# Reading an antibody interface with a PqqD family protein

The target is a small PqqD family protein from Rhodospirillales. The site combines one face of a helix near its C-terminus, the strand that follows, and its N-terminal segment.

Target sequence: MPLKQSYTRRQGITEREIDDVIFLVNPDTDALYHLNPVGAALWRLLKDRTNGKEAADLICKAFPDADPTTVKTDIVKLMAEFFDHQLITIAEE

The starting binder, an antibody Fv: VH: QVQLLESGAVLARPGTSVKISCKASGFIFTEYEFHWVKQRPGQGLEWIGGNELYSGSTMYDPKFQGRVTITADTSTSTVFMELSSLRSEDTAVYYCARAVAKVNFYWGQGTLVTVSS VL: DIQMTQSPSSLSASVGDRVTITCKASQDIDNFVSWYQQKPEKAPKSLIYYTVILKDGVPSRFSGSGSGTDYTLTISSLQPEDFATYYCLQTYEDPLTFGGGTKVEIK

The predicted pose of the binder on its target:
Amino acid sequence: MPLKQSYTRRQGITEREIDDVIFLVNPDTDALYHLNPVGAALWRLLKDRTNGKEAADLICKAFPDADPTTVKTDIVKLMAEFFDHQLITIAEE
Amino acid sequence: QVQLLESGAVLARPGTSVKISCKASGFIFTEYEFHWVKQRPGQGLEWIGGNELYSGSTMYDPKFQGRVTITADTSTSTVFMELSSLRSEDTAVYYCARAVAKVNFYWGQGTLVTVSS
Amino acid sequence: DIQMTQSPSSLSASVGDRVTITCKASQDIDNFVSWYQQKPEKAPKSLIYYTVILKDGVPSRFSGSGSGTDYTLTISSLQPEDFATYYCLQTYEDPLTFGGGTKVEIK
């Protein structure tokens, strides 16, 4: 239930590569947010509307050796951080 | 910076109503949810209900259903809780708290409501 | 409604002690447990959410663990500022329910 909130990318967020590391840039705040591999996968899914449960299921399929509990924890933390940095917004159902 | 400023202390008589407020600033008000939490003197925390502004959904603990109304005014970025038919056991501090998907709770300073005859 | 049974209700400890506080849910809550610290006459302060995720600015001596119905808050080396009451909260389903609290006292 708590993983059921849907999100999508906020408009205007750009990607920058610095020294082979991908960052998200919110032009309104000029903040840079570094993407680790799970974060990058989640960001790709957020191009369309997604929620934490769907994202965790898909990422576990993409990384079958990953521990499902760790993936879910990472997704919860990443969604909260993306939201707090104004990188994503609430999506309508 | 995130702020939740609750209204001032209230003294009320049994059988009356009280409406307290929680003014939000420093974030996009309509993208969050707000919760009200009761704490009687020397006692623990008790959830009253919440308002998910992003969905328009309002939820109440059954113990308060029918006596509590939680509303919001987007033009002033303010959440309200009205509690009716006040009893002595309603004497408590009432906290508002902001969250999204029920995580990242940020708490107001609390409002003391005292119910006495 | 999901009951959260928190134990102990109080404990006495010395600075430097390892402190463990537990919450038991009446059903599986899929790690949707948060932990709060409250000092007298102050609002609660968020410590941990989703069982293990430490809020920014919370000292690393605080940690959470657990799964299913059994959850734990641990303070690895108690400091003077940690004497407070601690609450767990389940956020799996409405109504949200707190544990009864654990008062951590000096000595």
């Amino acid at each position: 239930m708590p993983l059921k909130q849907s999100y999508t990318r906020r408009q205007g967020i750009t990607e920058r590569e610095i020294d082979d590391v991908i960052f998200l840039v919110n032009p309104d705040t000029d903040a840079l947010y570094h993407l680790n591999p799970v974060g990058a996968a989640l960001w790709r899914l957020l191009k369309d509307r997604t929620n934490g449960k769907e994202a965790a299921d898909l990422i576990c399929k993409a990384f079958p050796d990953a521990d499902p509990t760790t993936v879910k924890t990472d997704i919860v933390k990443l969604m909260a951080e993306f939201f707090d940095h104004q990188l994503i917004t609430i999506a309508e159902e | 910076q995130v702020q939740l400023l609750e209204s001032g202390a209230v003294l009320a008589r049994p059988g009356t109503s009280v409406k307290i407020s929680c003014k939000a600033s420093g974030f996009i008000f309509t993208e969050y949810e707000f919760h009200w939490v009761k704490q009687r003197p020397g006692q623990g925390l008790e959830w009253i209900g919440g308002n998910e502004l992003y969905s328009g959904s309002t939820m109440y603990d059954p113990k308060f259903q029918g006596r509590v109304t939680i509303t919001a005014d987007t033009s002033t970025s303010t959440v309200f809780m009205e509690l009716s038919s006040l009893r002595s056991e309603d004497t408590a501090v009432y906290y508002c708290a902001r969250a999204v998907a029920k995580v990242n709770f940020y708490w107001g300073q609390g409002t003391l409501v005292t119910v006495s005859s | 409604d999901i009951q959260m049974t928190q134990s102990p209700s109080s404990l006495s400890a010395s600075v430097g002690d390892r402190v463990t506080i537990t919450c038991k849910a009446s059903q599986d809550i899929d790690n949707f447990v948060s932990w709060y610290q409250q000092k007298p006459e102050k609002a609660p302060k968020s410590l941990i959410y989703y069982t293990v995720i430490l809020k920014d600015g919370v000292p690393s001596r605080f940690s959470g663990s657990g799964s299913g119905t059994d959850y734990t808050l641990t303070i690895s080396s108690l400091q003077p500022e940690d004497f407070a009451t601690y609450y767990c909260l389940q956020t799996y389903e409405d109504p949200l329910t707190f544990g009864g609290g654990t008062k951590v006292e000096i000595k």

No binding was measured; all structures and outcomes here are computed predictions. Residues are numbered sequentially along each chain, without an antibody numbering scheme. Binder residues carry the prefix VH or VL. Each variant is compared with the reference, the best design so far, which is initially the starting Fv.

## VH loops beside the target's strand

VH E31, in CDR-H1, forms a salt bridge with target R10, rests against F83 and hydrogen-bonds to T89. Is binding to the target preserved, improved, or reduced following VH E31R?

Greatly reduced, in the prediction, and the binder can no longer be placed with confidence. The replacement puts a longer, positive side chain near target R10, so repulsion and a poor fit beside T89 are plausible causes.

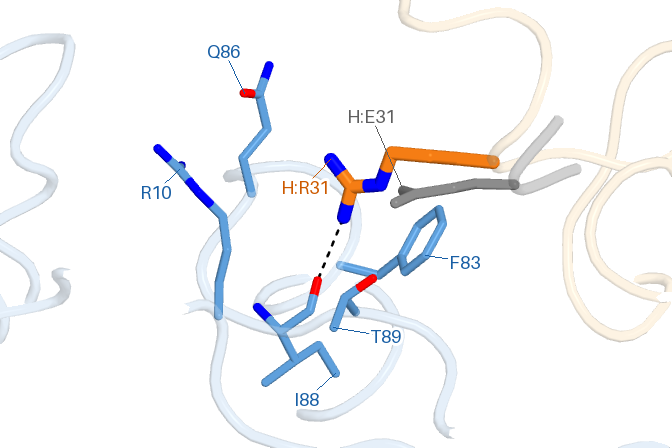
VH E31R, with the old side chain in gray, the new one in orange, and target R10, F83, Q86, I88 and T89 in blue. Each close-up shows one of several predicted models, with close polar atoms joined by dashes; the discussion ignores those that don't recur across predictions.

In CDR-H2, VH Y54 lies against target Q5 and I90. Does VH Y54N make this binder stickier to the target?

No, it is predicted to be less sticky. Asparagine keeps the contact with I90 but loses Q5, which suggests that it takes something as broad as the ring to span both.

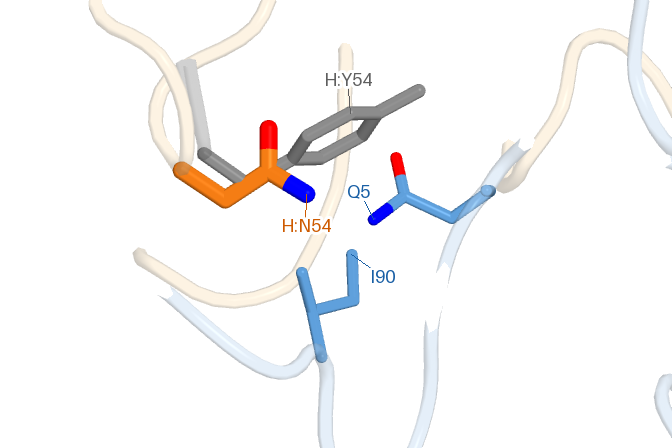
VH Y54N beside target Q5 and I90.

## CDR-L2 along the helix

VL Y50 covers T73 and V76 on the target's helix. How would VL Y50K change the interaction?

It would weaken it sharply, according to the model, which finds no reliable arrangement for the complex. Lysine has no flat ring to lay on the helix, and its charge may also be unwelcome near target K72.

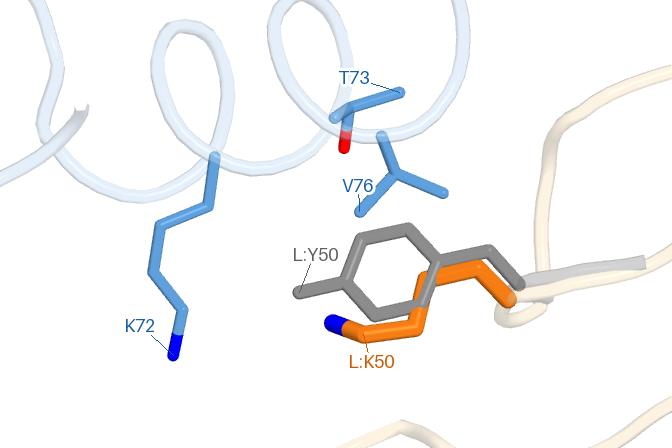
VL Y50K, laid onto the earlier design's pose, with target K72, T73 and V76.

VL Y50D puts an acid in place of the same ring over target T73 and V76. Is binding preserved, improved, or reduced?

Predicted binding is much reduced, and the binder's position is uncertain. Aspartate might seem a good partner for target K72, but with both charges faring badly, the missing ring is the likelier explanation.

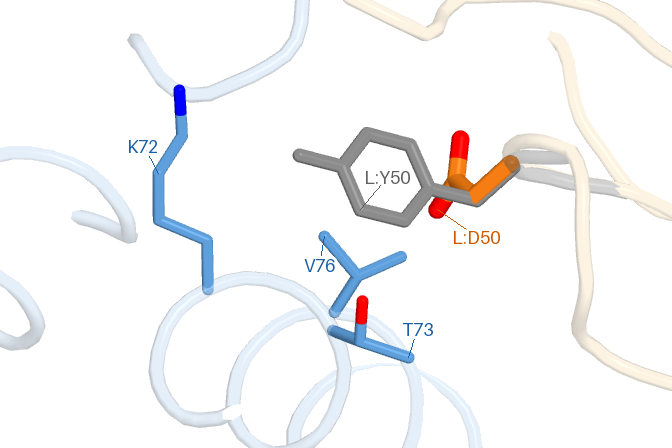
VL Y50D, superimposed on the earlier design's pose, near target K72, T73 and V76.

Nearby, VL V52 only grazes target T73. Does VL V52D make the binder stickier?

No, it is modelled as far less sticky, with no dependable binding geometry. So light a contact hardly explains the drop. One possibility is that a carboxylate here loses some of its surrounding water without gaining a partner.

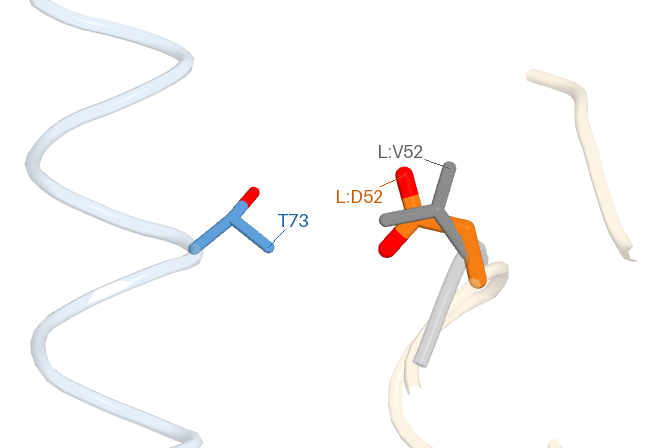
VL V52D next to target T73.

VL Y50L exchanges the tyrosine on target T73 and V76 for a branched hydrophobic residue. How would that change the interaction?

It would be expected to weaken it greatly, and the model again cannot settle on a placement. Hydrophobicity alone seems insufficient: the tyrosine's reach, flat shape or hydroxyl probably matters.

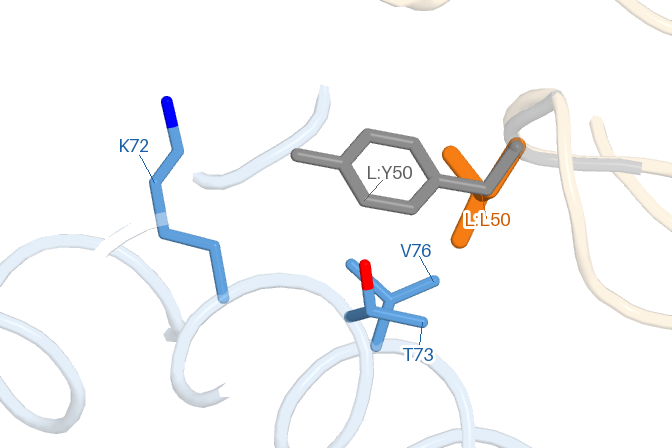
VL Y50L, overlaid on the earlier design's pose, with target K72, T73 and V76.

## CDR-H3, CDR-L1 and CDR-H1 around the helix

VH V100, in CDR-H3, sits against target F83. Is binding preserved, improved, or reduced following VH V100F?

Improved, by a large predicted margin, and this variant becomes the reference. Phenylalanine keeps target F83 and also reaches Y7, M79 and A80. These form a largely nonpolar patch that valine was apparently too small to cover. Elsewhere, VH I28 now meets target Q86, and VH Y32 hydrogen-bonds to target D84.

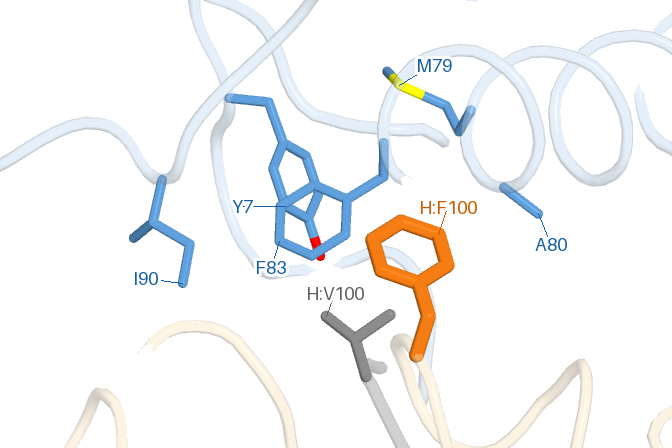
VH V100F among target Y7, M79, A80, F83 and I90.

VL N31, in CDR-L1, makes only glancing contact with target T69. Does VL N31I make the binder stickier?

No, the prediction is far less sticky, and the modelled complex becomes unreliable. The contacts do not explain this. A branched, nonpolar side chain might disturb the loop's shape, but that is conjecture.

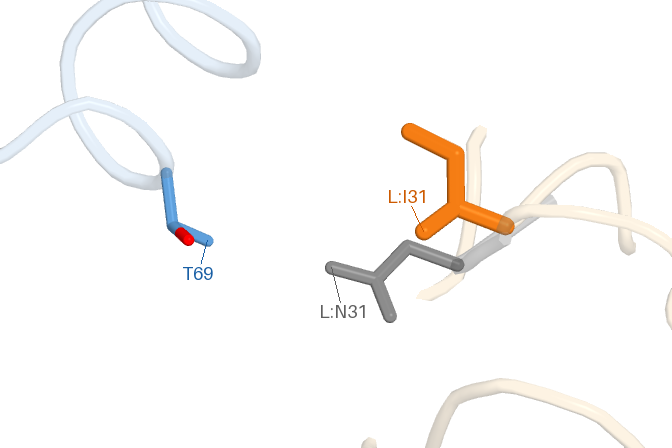
VL N31I near target T69.

VH Y32, in CDR-H1, leans on target F83 and hydrogen-bonds to D84. How would VH Y32A change the interaction?

It would strengthen it, the model predicts, so the replacement joins VH V100F in the reference. Alanine still touches target F83. VH E31 gains packing against target T89 and a hydrogen bond to the I90 backbone, while VH R98 comes against target F83.

Some contacts go as well: the tyrosine's hydrogen bond, VH I28 with target Q86, VL Y50 with target K72, and the salt bridge from VH E31 to target R10. Removing bulk may let the VH loops settle into a fit that outweighs these losses. The salt bridge therefore looks dispensable here, even though reversing the charge at VH 31 is costly in the starting design.

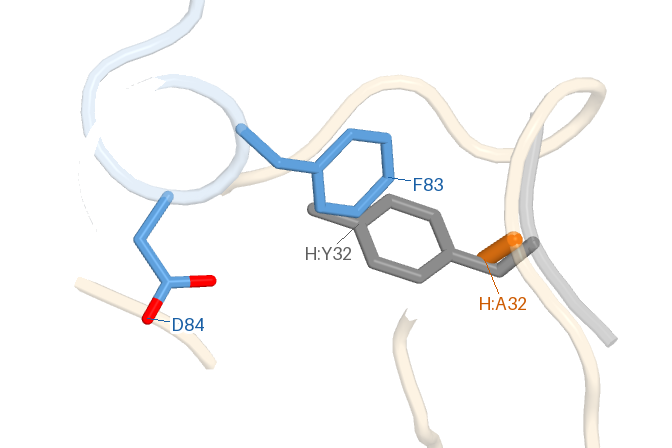
VH Y32A beside target F83 and D84.

## CDR-H2 and CDR-L1 at the flanks

VH T58, in CDR-H2, has no consistent contact with the target. Is binding preserved, improved, or reduced following VH T58V?

Preserved, with the prediction about level. Valine makes no lasting contact either, and a similarly sized residue away from the target presumably has little to alter. The reference keeps threonine.

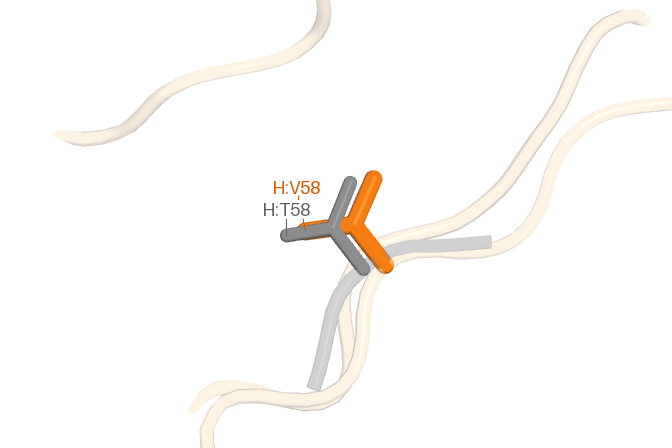
VH T58V, with no target residue close enough to be drawn.

VL F32, in CDR-L1, rests on P2 near the target's N-terminus. Does VL F32V make the binder stickier?

Yes, it is computed to be stickier, and the replacement is carried into the reference. Valine retains the P2 contact. VL D30 gains a hydrogen bond to the backbone of target M1, and VL Y50 now reaches target P2, although VH V103 loses touch with target V76. The smaller side chain plausibly gives the N-terminus room to nestle against VL.

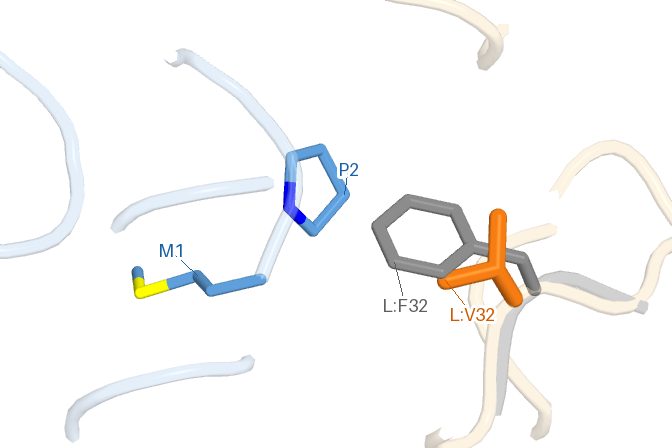
VL F32V with target M1 and P2.

## The helix face from T73 to F83

In the current reference, VL V52 sits against target T73. How would VL V52Q change the interaction?

It likely wouldn't change it, as the prediction is about the same, and valine stays. Glutamine keeps the packing and adds a hydrogen bond to T73, which may merely repay the bonds it gives up with water. Its acceptance hints that aspartate's trouble lies in charge or shape more than polarity, though the two are tested on different references.

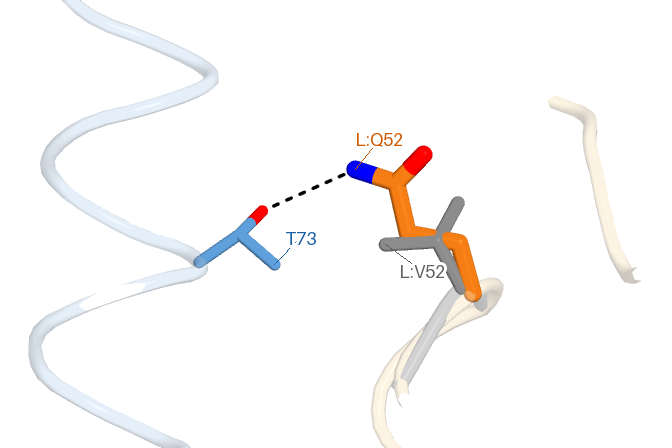
VL V52Q next to target T73.

VL Y50 now contacts target P2 as well as T73 and V76. Is binding preserved, improved, or reduced following VL Y50T?

Reduced, in the model. Threonine loses P2 and only brushes T73 and V76. As with lysine, aspartate and leucine, the likely problem is that it cannot cover the surface the ring does.

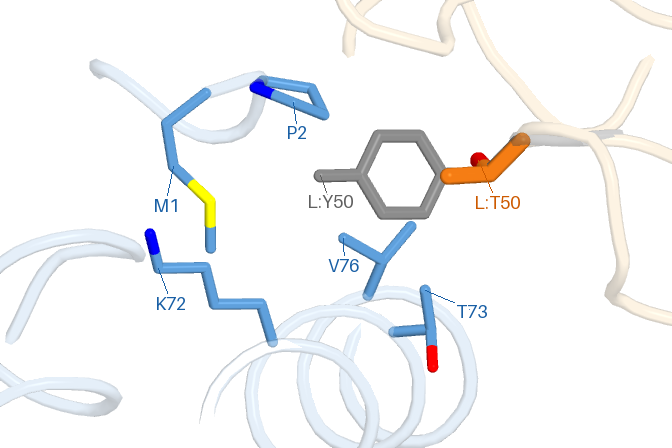
VL Y50T with target M1, P2, K72, T73 and V76.

VH A32 touches target F83 with its small side chain. Does VH A32I make the binder stickier?

No, it is predicted to be about equally sticky, so alanine remains. Isoleucine also meets target F83, and VH I28 joins it there. However, VH F27 and VH R98 leave that ring, and the backbone of VH G26 loses its hydrogen bond to target Q86. The gains and losses appear to cancel.

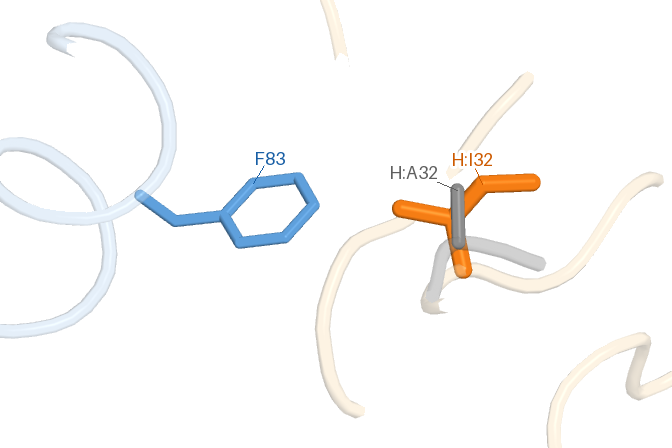
VH A32I against target F83.

VL Y49, a framework residue bordering CDR-L2, lies against target A80 in the reference. How would VL Y49R change the interaction?

It would weaken it severely, by prediction. Arginine only skims target K77 and A80, and VH contacts disappear too: VH G26 with target Q86, VH A32 with target F83, and VH Y106 with target D84. A flexible positive side chain near K77 probably substitutes poorly for the ring and may shift how the whole Fv sits.

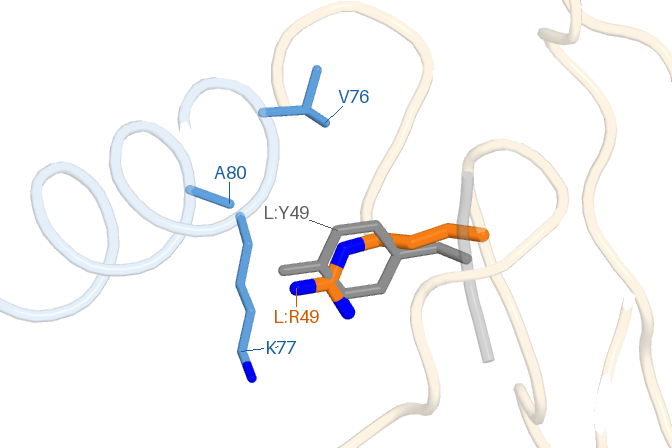
VL Y49R near target V76, K77 and A80.

## The interface as a whole

The best design carries VH Y32A + VH V100F + VL F32V. It is predicted to bind far better than the starting Fv, and its interface is modelled with confidence.

Its sequence: VH: QVQLLESGAVLARPGTSVKISCKASGFIFTEAEFHWVKQRPGQGLEWIGGNELYSGSTMYDPKFQGRVTITADTSTSTVFMELSSLRSEDTAVYYCARAFAKVNFYWGQGTLVTVSS VL: DIQMTQSPSSLSASVGDRVTITCKASQDIDNVVSWYQQKPEKAPKSLIYYTVILKDGVPSRFSGSGSGTDYTLTISSLQPEDFATYYCLQTYEDPLTFGGGTKVEIK

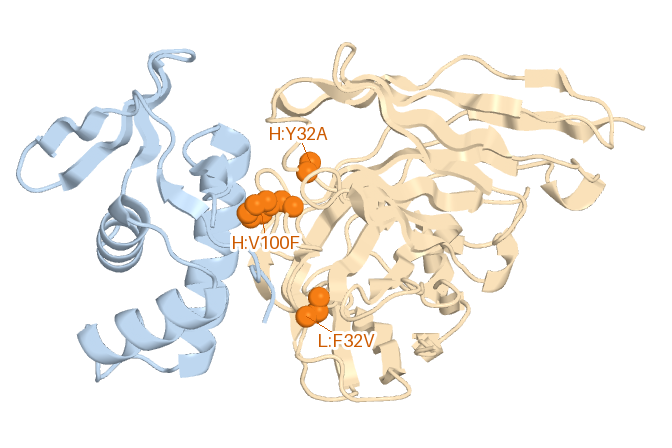
The whole final complex, with the target in pale blue, the binder in pale orange, and side chains that differ from the start as orange spheres.

The predictions favor a binder with a large aromatic side chain at VH 100, covering the target patch formed by L3, Y7, M79, A80 and F83. They also favor keeping tyrosine at VL 50 over target P2, T73 and V76, at VL 49 against target A80, and at VH 54 across target Q5 and I90.

Polar contacts surround that core. Glutamate at VH 31 hydrogen-bonds to target T89 and the I90 backbone. VH R98, VH N104 and VH Y106 engage target D84, although no variant tests them directly.

At VH 32 and VL 32, the predictions prefer aliphatic side chains to the original rings: alanine or isoleucine in VH, and valine in VL. They tolerate valine at VH 58 and glutamine at VL 52. They disfavor arginine at VH 31 or VL 49, aspartate at VL 52, isoleucine at VL 31, asparagine at VH 54, and every tested replacement of VL Y50.